Engineer: The target is a GIY-YIG domain-containing protein: MEEKKETIQKNYTYILKCSDGTLYTGWTNDLTKRLKAHNDGRGARYTKTRRPVALAYYESFCSKEEAMRREYEIKHLTRKEKEKLIQNQKENPA

The starting antibody Fv, with its heavy and light chains each numbered sequentially, is: VH: EVQLVQSGAEVKKPGSSVKVSCKASGGSFKFHLISWVRQAPGQGLEWMGGIEFISGAANYAQKFQGRVTITADESTSTAYMELSSLRSEDTAVYYCAREPLFKTGESSNDYSWGQGTLVTVSS VL: NFMLTQPHSVSESPGKTVTISCTRSSGSIGDNDVYWYQQRPGSAPTTVIYRNSYRPSGVPDRFSGSIDSSSNSASLTISGLKTEDEADYYCQSKGSSPFTTVFGGGTKLTVL

Backbone model:
Amino acid sequence: MEEKKETIQKNYTYILKCSDGTLYTGWTNDLTKRLKAHNDGRGARYTKTRRPVALAYYESFCSKEEAMRREYEIKHLTRKEKEKLIQNQKENPA
Amino acid sequence: EVQLVQSGAEVKKPGSSVKVSCKASGGSFKFHLISWVRQAPGQGLEWMGGIEFISGAANYAQKFQGRVTITADESTSTAYMELSSLRSEDTAVYYCAREPLFKTGESSNDYSWGQGTLVTVSS
Amino acid sequence: NFMLTQPHSVSESPGKTVTISCTRSSGSIGDNDVYWYQQRPGSAPTTVIYRNSYRPSGVPDRFSGSIDSSSNSASLTISGLKTEDEADYYCQSKGSSPFTTVFGGGTKLTVL
């Protein structure tokens, strides 16, 4: 049996900080491409007029469904709760 | 340990452009913000702009908007800063600096400065 | 837009303690991380404090950073001063736009 190299497809839920200081939540299976699309003006209507946008937070998942569910959860958080998620990722220096 | 290695000193005429490189040695820039900071003789540190390596998004200090372009080459782990329409007051040491985007998995050695590049603009 | 204001110079004797202030003109000092850099003459800056109070590997524990929300300022404190601490010190914090940043004007520390 030939050895197969298995690549695990990762899916991401992310928060962007926009140029006006507002936050945008999304999901993607390719974080690099999605971030570039946002900054090229091909991402979303909300972010197009608020460029540049920067990656403030992400979580990774094995399934698309998990990432989409988490996106829904995060979209329904208050600004303060989203800031807590972002802060917690910043509180863990190596 | 990651070191930032910048290109060598340059002497330029007014009206020309300069492009300074900043290469990570022993690491990468993928999840890092790269800033360009200059220091004129006897002066303090002045932020020029920065780039988020993973997205290619750049932002600039208003003073330099229109004259500076900051770019990234992921394949070589190199950031570039190009300053055009040079004047004598652009004579300075130009530094690149690296900081992490995220704290998870972050280490203290993710914060580093390049050695500096002297750019002299003389007529 | 905001400014970070530092004293132009401070001096103190070896073995003593010095505090360098960094006051933010608008917005809360506590909403964005503060960084401190040391620059010895003829050298590139080095990071001595990141994210308000953490020290990079190799920075002595006599360097400490703190935040004071009531005065809207950050402080770098150096205890047990040594002659090798004589340098320029800069604070830095970020603006509301992604990765835009402001440096303080710098403080020259003289160790007499």

Analyst: Every structure and change in binding discussed here is computed, not measured.

Engineer: The first mutant is heavy I54T, in CDR-H2, where the isoleucine rests against target T32 and L35. Is it beneficial, detrimental or neutral?

Analyst: Detrimental, by prediction, so the starting design remains the baseline. The mutant cannot be placed reliably on the target. Threonine is shorter and more polar, and probably covers this helical patch less well.

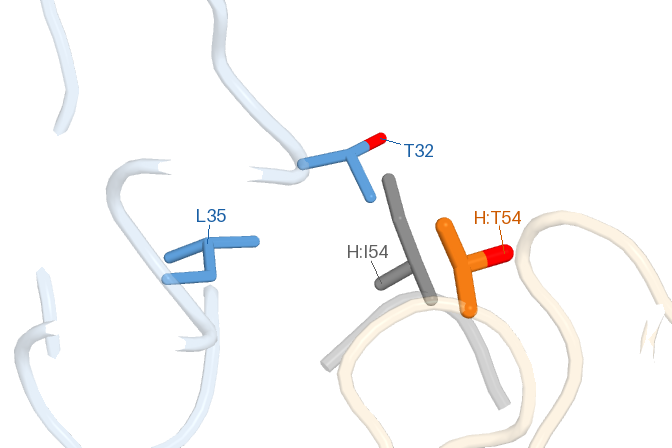
Heavy I54T is overlaid on the baseline pose near target T32 and L35, with the old side chain gray, the new one orange and target residues blue. In every panel, a dashed line is a polar contact in that particular model; only those that persist from model to model count as bonds in the text.

Engineer: Heavy K103, in CDR-H3, grazes target Q89, K90 and E91. Does K103N improve complementarity?

Analyst: No, predicted binding worsens, and the mutant's position is uncertain. Lysine's reach and positive charge may be useful near the acidic target E91, even with so little contact.

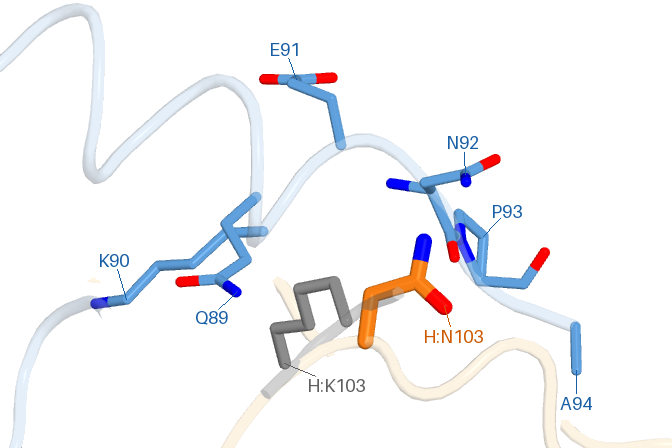
Heavy K103N is overlaid on the baseline pose near target Q89, K90 and E91.

Engineer: Heavy A58, in CDR-H2, only just reaches target P52. Does A58T do anything to binding at all?

Analyst: Yes, it is predicted to strengthen it, and the substitution joins the baseline. Threonine has the same marginal contact with target P52, so the contacts don't explain the gain. Its branched side chain might help steady the antibody loop.

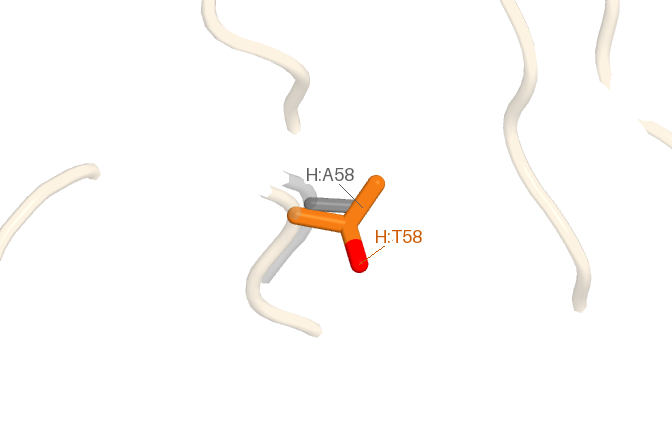
Heavy A58T is shown with no target residue close enough to be drawn.

Engineer: Heavy L101, in CDR-H3, has no consistent contact with the target. Does L101Y make the antibody stick better?

Analyst: No, it makes predicted binding much worse, and leucine stays. No dependable binding arrangement emerges. The larger, rigid ring may not fit the space around this loop.

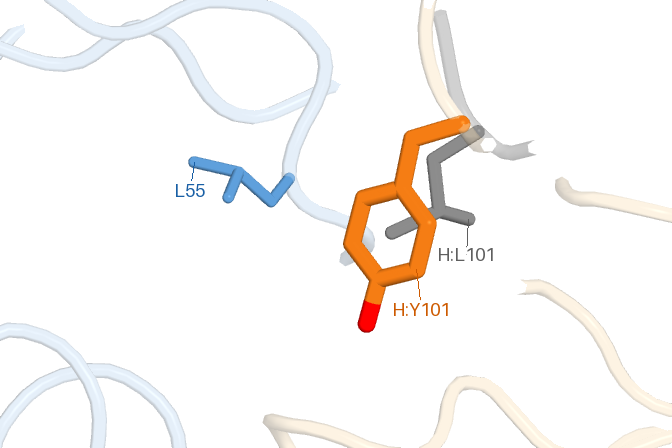
Heavy L101Y is shown with target L55.

Engineer: Heavy A57, in CDR-H2, sits against target N39. Which label fits A57G: beneficial, detrimental or neutral?

Analyst: Beneficial, with a large predicted gain, so the baseline now carries heavy A57G and A58T. Glycine hardly touches target N39, but nearby heavy S55 gains a hydrogen bond to it. Removing the methyl group, or freeing the backbone, plausibly lets the loop settle better against the target helix.

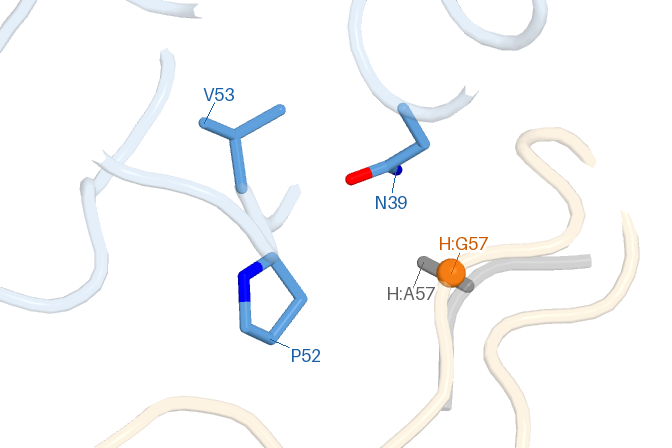
Heavy A57G is shown with target N39, P52 and V53.

Engineer: With that glycine just brushing target N39, does heavy G57S improve the fit?

Analyst: No, computed binding worsens sharply, so glycine is kept. The mutant has no trustworthy placement. Since alanine and serine both do much worse than glycine, this position probably needs either the empty space or a backbone shape that glycine adopts more easily.

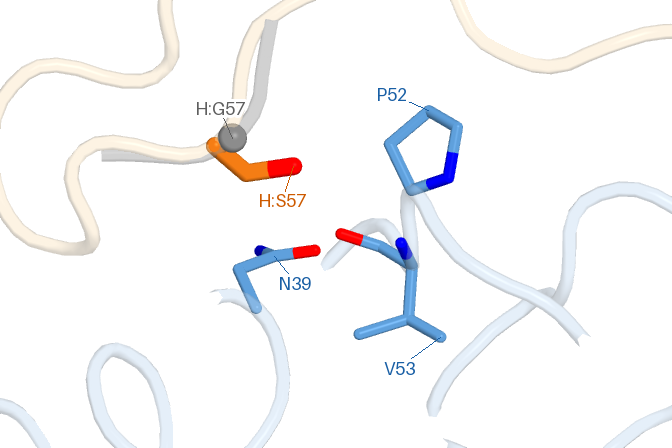
Heavy G57S is overlaid on the baseline pose near target N39, P52 and V53.

Engineer: Light R51, in CDR-L2, makes no persistent target contact in this baseline. Does R51S affect binding at all?

Analyst: Yes, it is predicted to weaken it greatly, and arginine stays. The modelled complex becomes uncertain, and the baseline's contacts don't say why. Arginine may support neighbouring loops or reach the target intermittently, which a short serine would struggle to do.

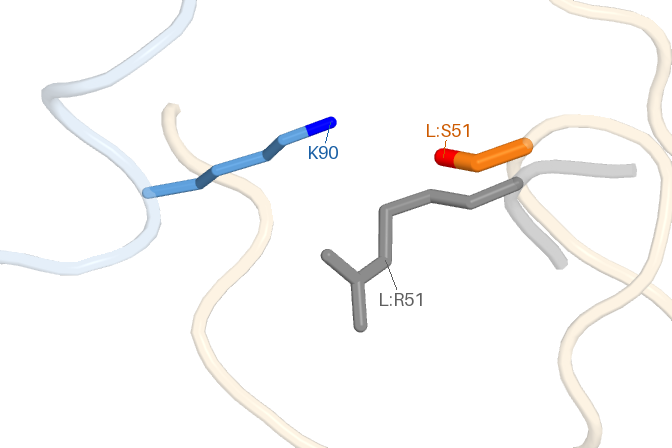
Light R51S is overlaid on the baseline pose near target K90.

Engineer: Heavy F31, in CDR-H1, lies against target Y58. Does F31L give a tighter hold?

Analyst: No, predicted binding is far worse, with no reliable picture of the new contacts. Leucine is still hydrophobic, so the loss suggests that the size and flat face of the aromatic ring matter beside this tyrosine on a target strand.

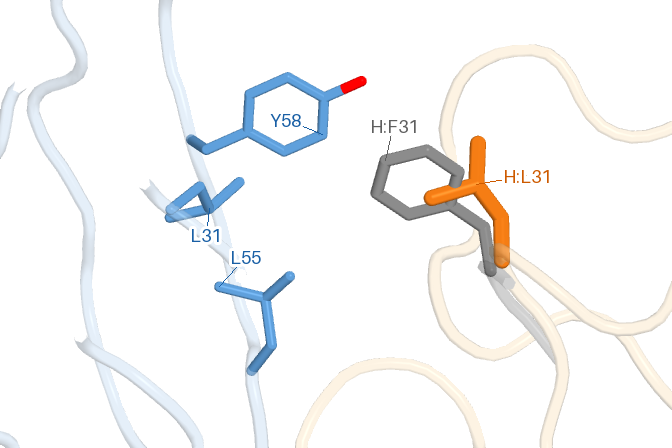
Heavy F31L is overlaid on the baseline pose near target L31, L55 and Y58.

Engineer: Heavy E52, in CDR-H2, contacts target A54 and hydrogen-bonds to the backbone of target L55. Is E52W beneficial, detrimental or neutral?

Analyst: Strongly detrimental in the predictions, so glutamate stays. The mutant finds no convincing position. Tryptophan cannot accept a hydrogen bond as a carboxylate does, and its bulk probably crowds the target strand.

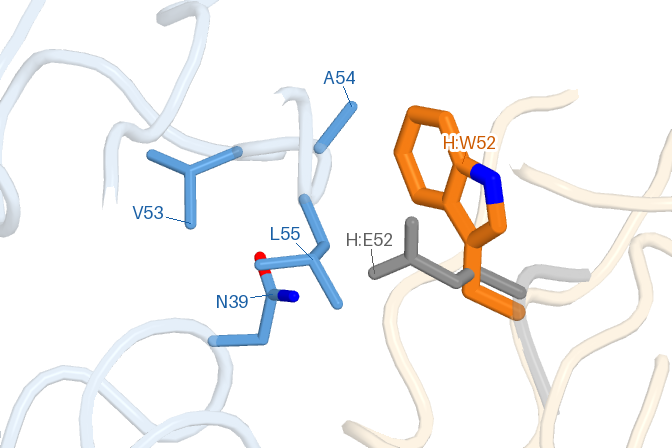
Heavy E52W is overlaid on the baseline pose near target N39, V53, A54 and L55.

Engineer: Light S97, in CDR-L3, only skims target S19 at this point. Does S97V improve complementarity?

Analyst: Yes, predicted binding improves, and light S97V joins the two heavy substitutions in the baseline. Valine also only skims target S19, and the differences appear elsewhere. Heavy F31 and L101 gain packing against target L55, as does heavy K103 against target E91. Meanwhile heavy N59 loses its packing with target P52, and heavy T104 with target K90. The antibody may be seated a little differently, since the local contact doesn't explain the gain.

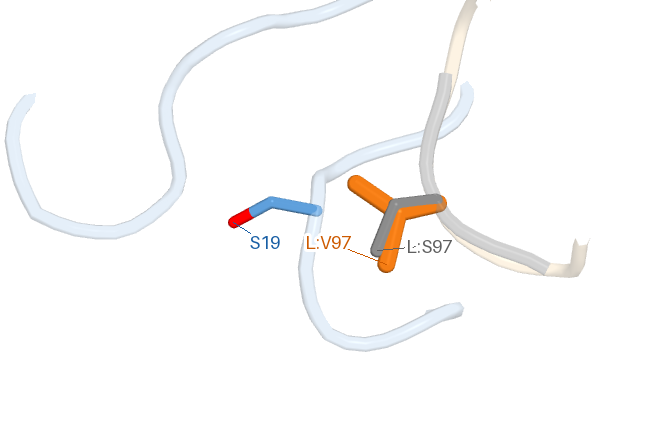
Light S97V is shown with target S19.

Engineer: Heavy S55 nestles against target L35 and hydrogen-bonds to target N39. Does S55Q change binding at all?

Analyst: Yes, it weakens predicted binding severely, and the baseline stands. The new contacts cannot be assigned with confidence. Glutamine can form hydrogen bonds too, but it is probably too long for a site so close to the helix.

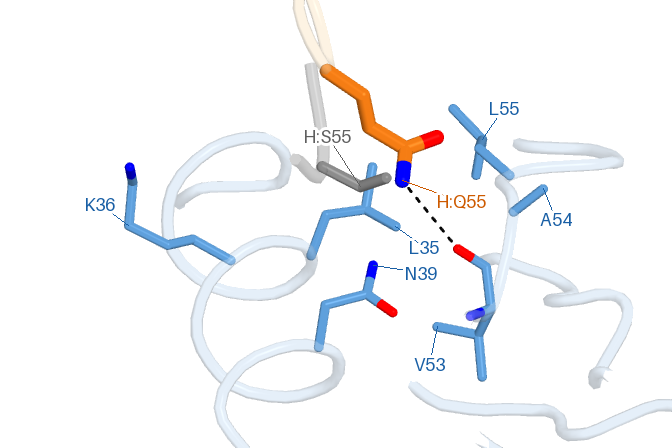
Heavy S55Q is shown with target L35, K36, N39 and nearby residues.

Engineer: Heavy K103 now rests against target E91. Does K103G make the antibody stick better?

Analyst: No, it makes computed binding far worse and leaves the complex poorly defined. Glycine removes both the long side chain and its charge, and may also make CDR-H3 too flexible.

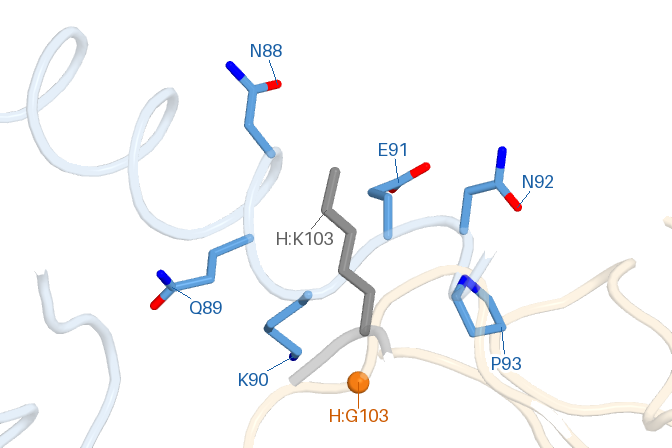
Heavy K103G is overlaid on the baseline pose near target N88 through P93.

Engineer: Back at heavy S55, with its contact to target L35 and hydrogen bond to target N39, which label does S55D get?

Analyst: Detrimental, by a wide predicted margin, so serine stays. No credible placement emerges. Aspartate would put a charge beside the hydrophobic target L35, but the neutral glutamine also does badly, so size is the likelier shared problem.

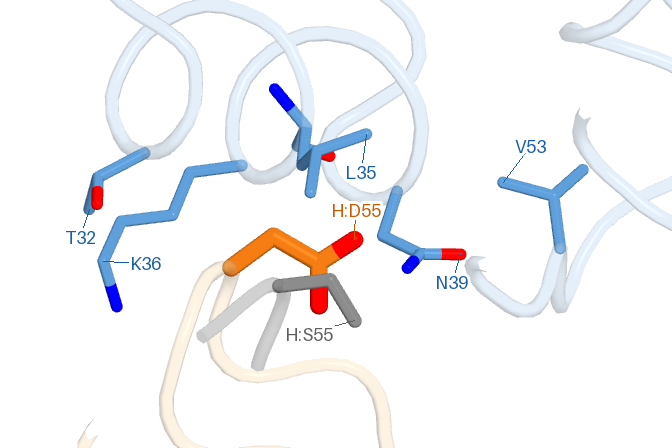
Heavy S55D is overlaid on the baseline pose near target T32, L35, K36 and N39.

Engineer: Does heavy K103A, replacing the lysine that lies against target E91, improve the interface?

Analyst: No, predicted binding worsens, and lysine is kept. Alanine makes only glancing contact with target K90 and P93. The backbones of heavy F53 and S55 gain hydrogen bonds to target K36 and N39 respectively, but these apparently don't compensate. Asparagine, glycine and alanine all fall short, which suggests a need for lysine's length, charge or both.

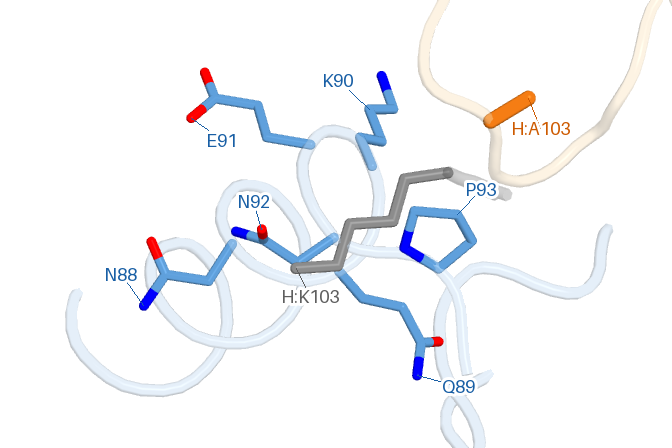
Heavy K103A is shown with target N88 through P93.

Engineer: Heavy K30, in CDR-H1, lightly touches target T32. Does K30R do anything to binding?

Analyst: Yes, it is predicted to weaken it greatly, so the baseline is unchanged. Arginine keeps the positive charge and even forms a hydrogen bond to target T32, so the contacts don't account for the loss. An added hydrogen bond is no guarantee of a better design.

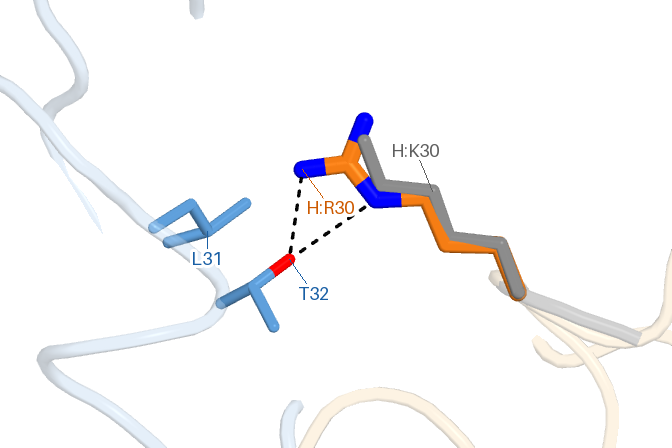
Heavy K30R is shown with target L31 and T32.

Engineer: Heavy L101 now leans on target L55. Does L101I give a stronger hold?

Analyst: No, predicted binding stays roughly where it is, and the baseline keeps leucine. Isoleucine preserves the contact with target L55. Heavy T104 regains packing with target K90, while heavy E52, F102 and K103 lose theirs with target L55, Y57 and E91 respectively. Taken with the tyrosine mutant, this suggests that the position suits a medium-sized aliphatic side chain.

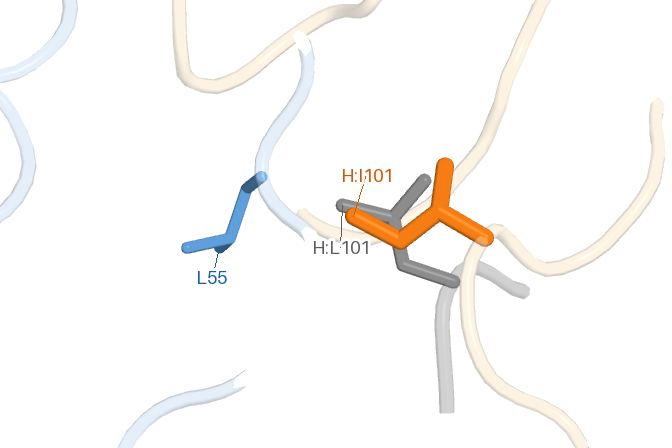
Heavy L101I is shown with target L55.

Engineer: Light F99, in CDR-L3, covers target P52 and A54. Is F99I beneficial, detrimental or neutral?

Analyst: Neutral, by prediction, so it is not carried forward. Isoleucine only brushes target P52, V53 and A54, while light P98 gains packing against target K17. That neighbouring contact may offset the loss of the ring.

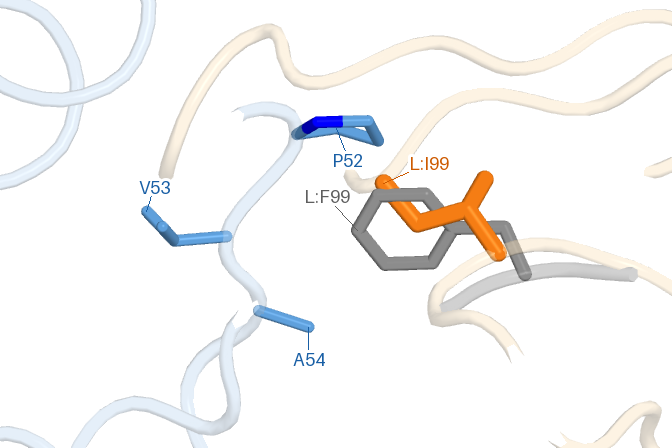
Light F99I is shown with target P52, V53 and A54.

Engineer: Which design ranks best overall?

Analyst: The one with heavy A57G, heavy A58T and light S97V, which is predicted to bind far better than the start and has a confidently modelled interface. Its sequence is: VH: EVQLVQSGAEVKKPGSSVKVSCKASGGSFKFHLISWVRQAPGQGLEWMGGIEFISGGTNYAQKFQGRVTITADESTSTAYMELSSLRSEDTAVYYCAREPLFKTGESSNDYSWGQGTLVTVSS VL: NFMLTQPHSVSESPGKTVTISCTRSSGSIGDNDVYWYQQRPGSAPTTVIYRNSYRPSGVPDRFSGSIDSSSNSASLTISGLKTEDEADYYCQSKGSVPFTTVFGGGTKLTVL

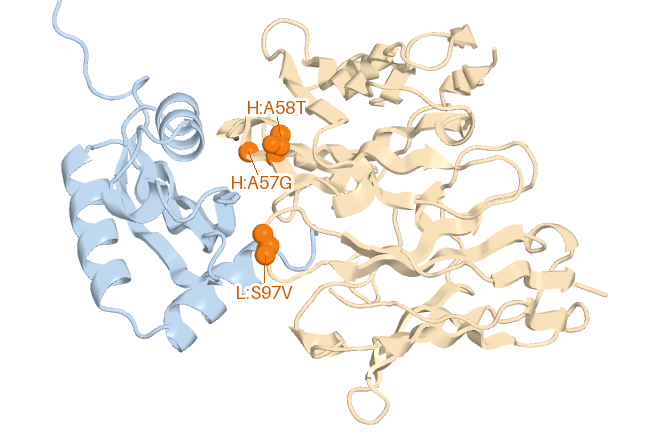
The whole final complex is shown with the target pale blue, the antibody pale orange and the side chains that differ from the start as orange spheres.

Engineer: What does this target want from a binder?

Analyst: The predictions favor hydrophobic cover over the target strand from A54 to Y58, centred on L55. Heavy F31, I54, L101 and F102 gather there, and heavy E52 hydrogen-bonds to the strand's backbone. The preferred side chains are an aromatic ring at heavy 31, glutamate at heavy 52, and leucine or isoleucine at heavy 101. Light P98 and F99 extend the cover toward target P52, with isoleucine tolerated at light 99.

Along the target helix from L31 to N39, they favor a compact CDR-H2: hydrophobic isoleucine at heavy 54, a small hydrogen-bonding serine at heavy 55, and glycine at heavy 57. Threonine at heavy 58 and valine at light 97 also help, probably indirectly.

Around target K90 and E91, they favor keeping two long, basic side chains. In the final model, heavy K103 lies against target E91, and light R51 hydrogen-bonds to the backbone of target K90. Salt bridges also join light D33 to target K90 and heavy framework E74 to target K36, though no mutant tests those two antibody residues, heavy F102 or light P98.

The predictions argue against bulky rings at heavy 52 and 101, larger residues at heavy 55 and 57, shorter ones at heavy 103 and light 51, and even the seemingly mild change to arginine at heavy 30.